# Designing a minibinder for profilin

Our target is profilin from Trichocomaceae.

Target sequence: MSWDGYLSQHIVGSGLVDQAILIDQSGQSVWGKASDVELTPEEMNKIAFAFNDPTAAQESGITVGGKKYFFGWIDEPADKIPVLFCAMGKEGIIAAKCTSSILVSHFPDTVPANRAVTLITQQAKYLIDNNL

Starting binder: DEEEEDERRFKELYREYIRLFRAKLKAKSPEEREILRKLMKKAFDEFVEFMAEVDDEEYERLARVIEKLQ

Predicted complex (target, then binder):
């Protein structure tokens, strides 16, 4: 199964997010996407860097597809999966830092954010279990 | 006026969220960290709920105010 197929079937197909993009952990390349939205190199780099130091994200927000989202938090539950949460009204961006990749998603205003976070965390665990 | 009141409320909500975010980073125990994490997330949710009720033009204006708070 291709990366695009995986994202479409298992992540967007859940109905809890409407866009998903998988990028390398350094934020320099796209592995696959199920999204009409393109991440620019600057957008990818800023997402990846926020996991190291969220200062710029707090000051300027996180931009995805040219839209600015307010930075909310990065959680590391006891299992050590860093999950980034940003919001623009009732919709938002959830990104999870995996072993070799970052899973970036967008949830629409029709989906409770906590359910989208749960899905993305579960999928990140799957990727990490496969060294990805 | 309404724009001034909206900007005042925006600043209150955003500053409280930032205060709690910073306090969580400085937490000295797992118990304190968990309390601050919950408070920070609740403060962020209140901020986002306020922002969800403004129209697009006002949203963009208020979002630029964050740059002035930095």
């Amino acid at each position: 199964m291709s990366w695009d197929g995986y994202l479409s079937q298992h992540i967007v197909g859940s109905g809890l997010v409407d866009q998903a993009i998988l990028i390398d952990q350094s934020g320099q390349s796209v592995w696959g996407k199920a999204s009409d939205v393109e991440l620019t190199p600057e957008e990818m780099n800023k997402i990846a860097f926020a996991f190291n130091d969220p200062t710029a994200a707090q000051e300027s927000g996180i931009t995805v597809g040219g839209k600015k989202y307010f930075f909310g938090w990065i959680d590391e539950p006891a299992d050590k999966i860093p999950v980034l949460f940003c919001a623009m009204g009732k919709e938002g961006i959830i990104a999870a830092k995996c072993t070799s990749s970052i899973l970036v998603s967008h949830f629409p205003d029709t989906v409770p954010a906590n359910r989208a976070v749960t899905l993305i965390t579960q999928q990140a665990k799957y990727l990490i279990d496969n060294n990805l | 006026d309404e724009e001034e009141e909206d900007e005042r409320r925006f600043k209150e909500l955003y500053r409280e969220y930032i205060r709690l975010f910073r306090a969580k980073l400085k937490a000295k125990s797992p118990e304190e960290r968990e309390i601050l994490r919950k408070l920070m997330k609740k403060a962020f949710d209140e901020f986002v709920e306020f922002m969800a009720e403004v129209d697009d033009e006002e949203y963009e204006r208020l979002a630029r105010v964050i740059e002035k708070l930095q």

All the structures and outcomes that follow are computed predictions, plausible but never measured.

## The binder's aromatic face and C-terminus

We begin with F21W/F47M/A52K in the binder, and the result is a predicted loss. In the starting design, F21 rests against target Q58 and F71, F47 against target F70, and A52 against target K90. The variant cannot be placed reliably on profilin, so we have no new contacts to inspect and cannot single out one edit. The starting design remains the current lead.

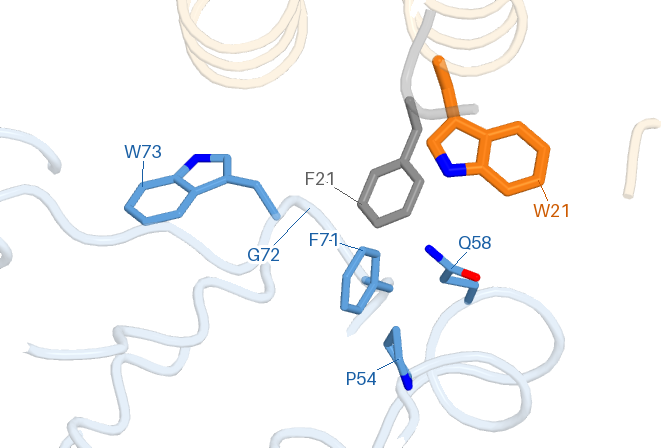
F21W near target P54, Q58 and F71, with the old side chain gray, the new one orange and target residues blue. In every panel, a dashed line is a polar contact in that particular model; the description keeps to bonds found in a majority of the models.

Next comes Q70Y, which leaves predicted binding about the same. At the binder's C-terminus, glutamine lies against target E59. Tyrosine reaches target Q58 as well, as does binder I18. The extra contact seems to be worth little, and the glutamine stays.

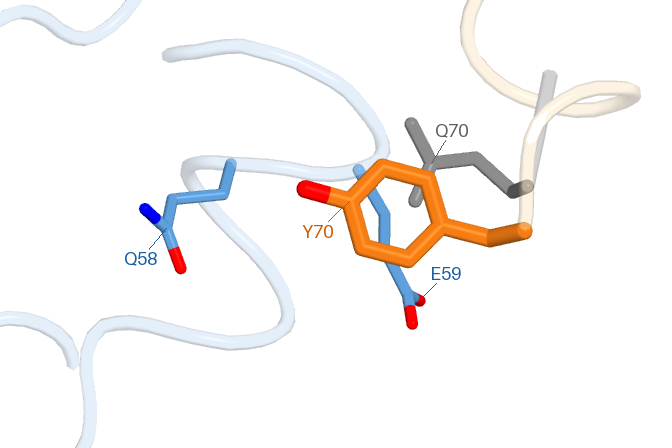
Q70Y beside target Q58 and E59.

What about Y14L, in the first helix? It is predicted to diminish binding. The tyrosine hydrogen-bonds to the backbone of target Q58, something a leucine side chain cannot do, and the variant has no dependable binding geometry. The missing hydroxyl may be responsible, although the ring disappears with it.

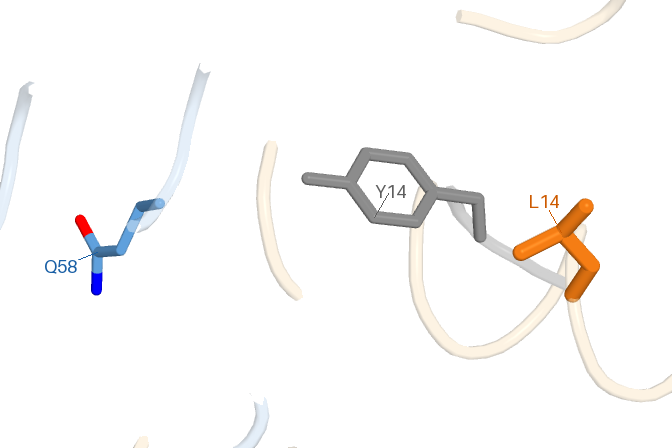
Y14L beside target Q58.

Two turns along that helix, F21V is expected to be a weaker binder. Its position on the target is uncertain, but a short, branched valine probably cannot cover the surface that phenylalanine covers on target Q58 and F71.

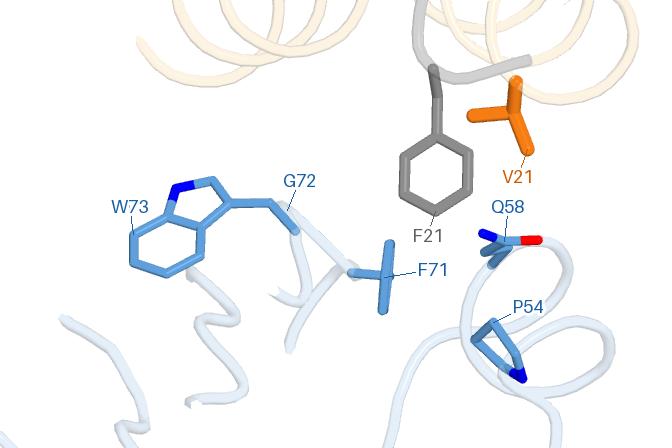
F21V near target P54, Q58 and F71.

At the same position, F21M gives a predicted loss, again without a trustworthy placement. Methionine is hydrophobic and longer than valine, yet does not stand in for the ring against target Q58 and F71. This suggests that the site prefers phenylalanine's flat, rigid shape.

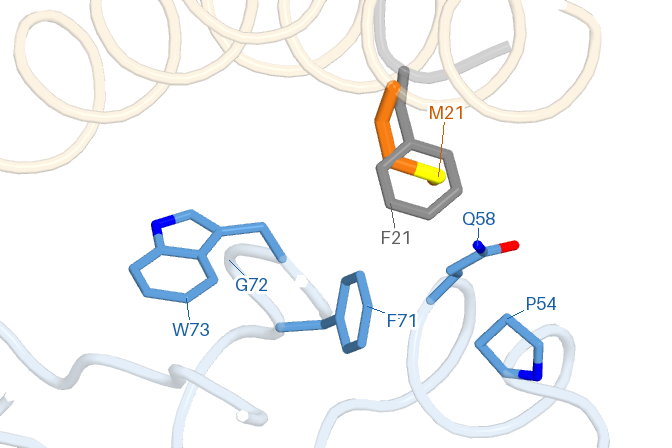
F21M near target P54, Q58 and F71.

Now take Y17F, also in the first helix, which is predicted to diminish binding. Y17 sits on target G72 and hydrogen-bonds to the backbone of target F71 and G72. Phenylalanine lacks only the hydroxyl, yet no convincing complex emerges, so those bonds probably help fix the helix against the target's strand. The current lead is still unedited.

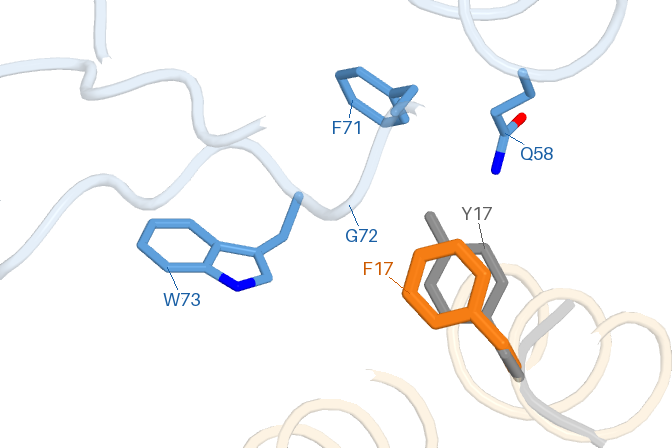
Y17F, overlaid on the earlier design's pose, with target Q58, F71, G72 and W73.

## The second helix against the target's sheet

In the second helix, V48Q brings a predicted gain. Valine touches only A87 on the target. Glutamine keeps that contact, extends to target G89 in the adjoining loop and hydrogen-bonds to its backbone. The longer reach plausibly explains the improvement, and Q48 joins the current lead.

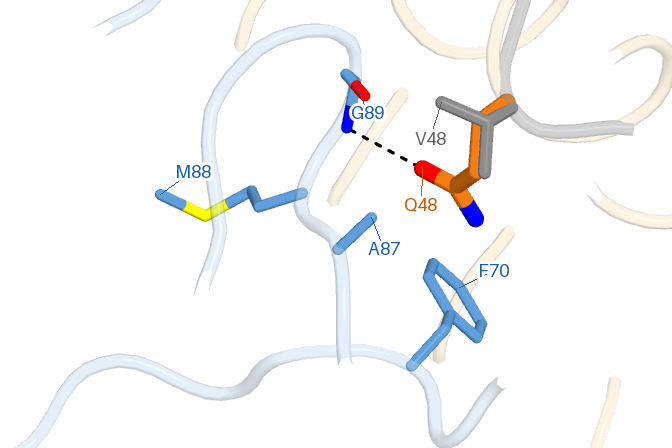
V48Q with target F70, A87, M88 and G89.

Next door, F47Q produces a large predicted loss. F47 lies against target F70, ring to ring, whereas the glutamine variant cannot be positioned with any certainty. A polar amide is presumably a poor partner for that hydrophobic surface, so we keep F47.

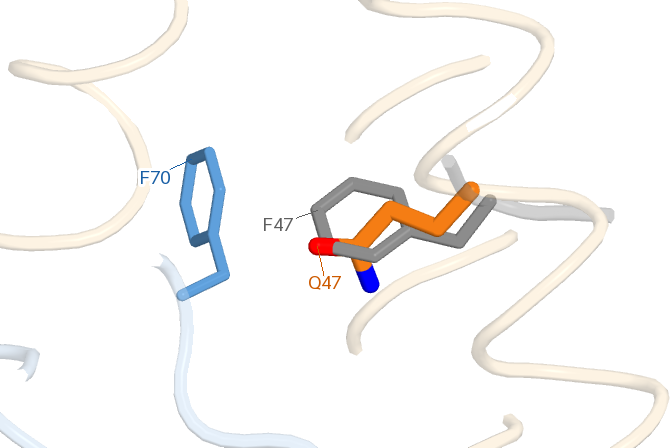
F47Q, overlaid on the earlier design's pose, with target F70.

Earlier in this helix, R37L is predicted to boost binding. Arginine forms a salt bridge with target D75, while leucine simply leans against it. Binder K41, which has its own salt bridge to that aspartate, now nestles against it too. Farther away, binder Y14 gains a hydrogen bond to target Q58, and binder F21 meets target P54. Perhaps the arginine's charge is dispensable and leucine lets the whole binder seat better. We carry L37 forward.

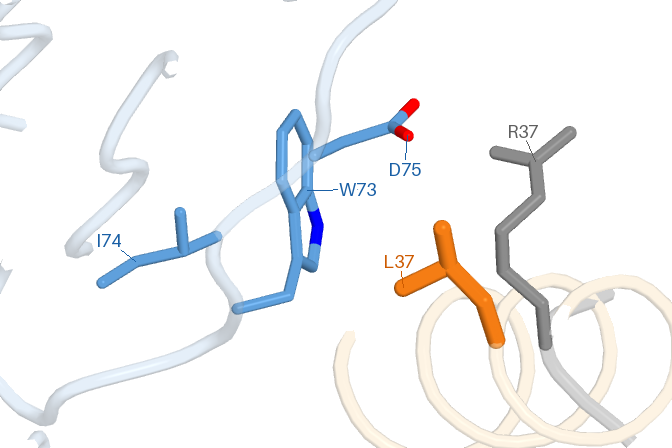
R37L beside target W73, I74 and D75.

With Q48M, we see essentially no predicted change. Methionine gives up the hydrogen bond to target G89, but still touches target A87 and G89 and adds target F70 and M88. Broader packing appears to compensate, which fits the idea that reach matters here. The current lead keeps glutamine.

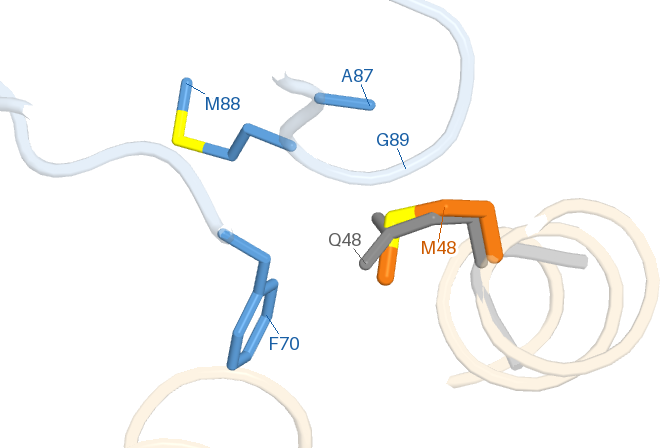
Q48M with target F70, A87, M88 and G89.

The variant I18P/M51T/A52I is expected to be a much weaker binder. It sits differently on profilin, and P18 loses the contact that I18 has with target Q58. T51 still touches target F70 and adds a hydrogen bond to the backbone of target G89, while I52 keeps target G89 but loses K90. Proline may well distort the first helix, though we cannot separate its effect from the others. None of these edits is kept.

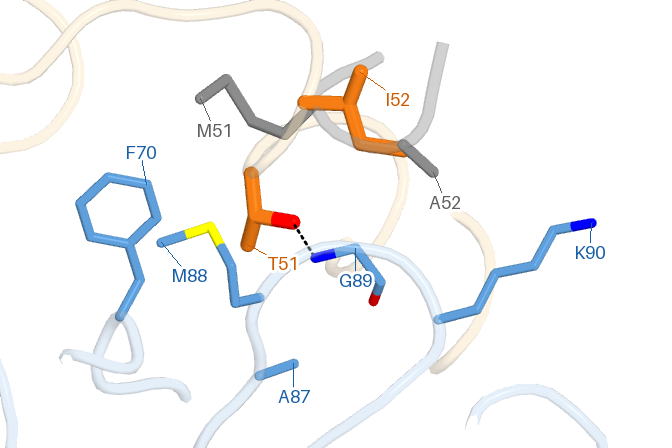
M51T and A52I with target F70, G89 and K90.

## The third helix and its neighbours

Moving to the third helix, we find a predicted gain with A63Y. Alanine only grazes target F70. Tyrosine lies along target K68, Y69 and F70 and hydrogen-bonds to the backbone of target S60 and Y69. Around it, binder F10 meets target F70, binder Y59 hydrogen-bonds to the backbone of target K68, and binder E60 forms a salt bridge with that lysine. The larger side chain seems to fill unused space, and this variant becomes the current lead.

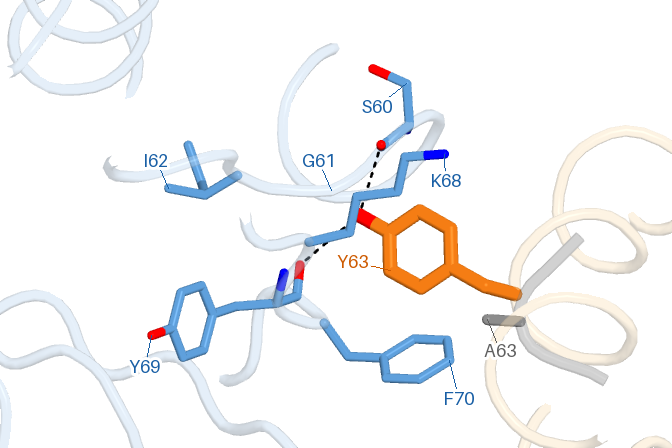
A63Y among target S60, K68, Y69 and F70.

For Y14D/Y17S/Q70L, the predicted loss is large. In the current lead, the two tyrosines hydrogen-bond to target Q58, F71 and G72, and binder Q70 touches target E59. The variant has no reliable bound arrangement. Aspartate and serine are probably too short to replace the tyrosines, in line with the earlier single edits there, although the leucine's share is unknown.

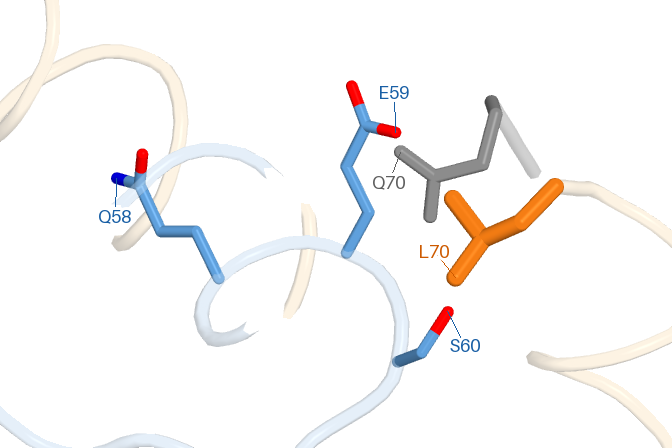
Q70L near target Q58, E59 and S60.

A charge reversal in the third helix, E67K, is expected to bind about as well as the current lead. Glutamate has no lasting contact with profilin, and lysine merely brushes target E59 and S60, while binder Y17 picks up target Q58. The position may be too peripheral for its charge to matter, and we leave the edit behind.

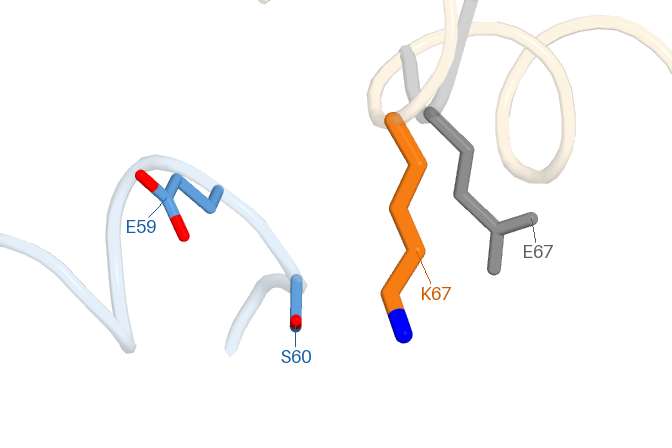
E67K near target E59 and S60.

Together, Y59I/Y63L/Q70D are predicted to diminish binding. I59 loses target F70 and the bond to target K68, and scarcely reaches target M88. L63 retains only target F70, and D70 lets go of target E59. Elsewhere, binder F10 leaves target F70, binder E60 loses its salt bridge, and binder Y14 trades its bond to the backbone of target Q58 for contact with target F70. Removing two rings and their hydroxyls is a likely cause, but no edit is isolated. The current lead stands.

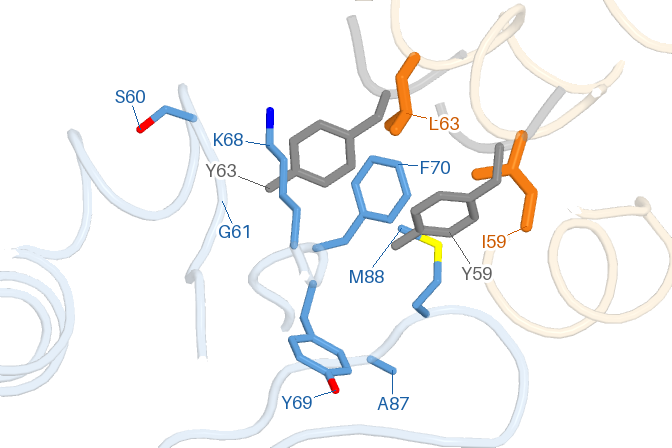
Y63L and Y59I with target K68, Y69, F70 and M88.

With one edit in each helix, E3K/K38E/I66K is expected to be a stronger binder. I66 rests on target S60 and F70; K66 keeps the F70 contact and hydrogen-bonds to the backbone of target Q58 and E59. Binder position 3 makes no steady contact before or after, and E38 brings a like charge near target D75, where K38 has no partner.

Binder F21 also gains target T55, while binder Y14 and Y63 lose their bonds to the backbone of target Q58 and S60, respectively, and binder E60 loses its salt bridge. K66, with its hydrocarbon stem and polar tip, offers a tempting explanation, but the credit belongs to the set. All three edits go forward.

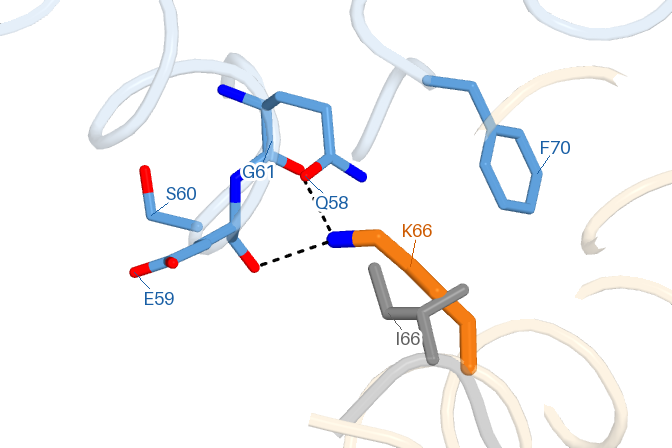
I66K with target Q58, E59, S60 and F70.

The combination E34R/M40T/E67K makes little predicted difference. In the second helix, R34 turns a like-charge pairing with target D75 into a salt bridge, but T40 surrenders methionine's contact with target W73 and only skims target G72. K67 loses glutamate's faint contact with target K68. Meanwhile, binder Y14 gains target F70, and binder K66 loses its bond to target Q58. These effects may cancel, and the current lead is unchanged.

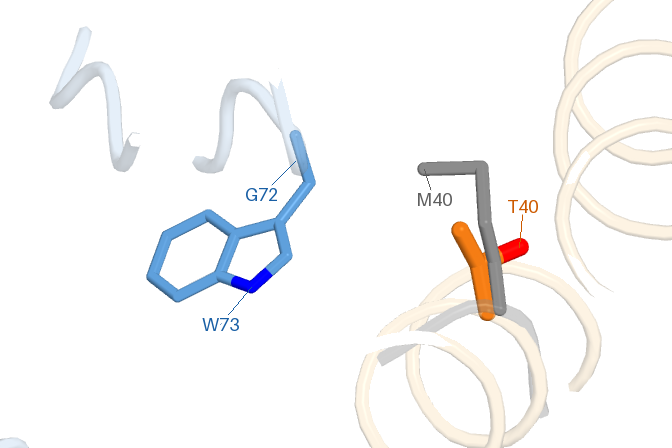
M40T beside target G72 and W73.

## The interface as a whole

The best design overall carries E3K/R37L/K38E/V48Q/A63Y/I66K. Its interface is modelled with confidence, and it is expected to be a much stronger binder than the starting design.

Final sequence: DEKEEDERRFKELYREYIRLFRAKLKAKSPEEREILLELMKKAFDEFQEFMAEVDDEEYERLYRVKEKLQ

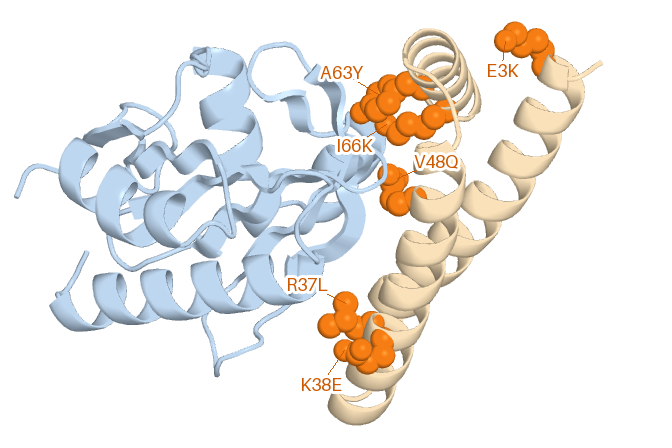
The final complex, with the target pale blue, the binder pale orange and side chains that differ from the start as orange spheres.

So what does this profilin want? The predictions favor a largely aromatic, hydrophobic cover over target F70, supplied by binder F10, F44, F47, M51, Y59 and Y63, along with phenylalanine at binder position 21 against target Q58 and F71. They also favor tyrosines that hydrogen-bond to the target, most clearly at binder positions 14, 17 and 63.

Around that core, they favor a long side chain at binder position 48, where glutamine and methionine both reach target G89, and leucine over arginine at position 37, with binder K41 supplying the salt bridge to target D75. Lysine at binder position 66 looks useful, though it is tested only in company.

The changes to avoid, on these predictions, are shrinking the interface aromatics, stripping the hydroxyl from binder Y17, putting a polar amide in place of binder F47 and, probably, placing proline within the first helix. Extra contacts at the rim, from binder positions 67 and 70, bring little predicted benefit.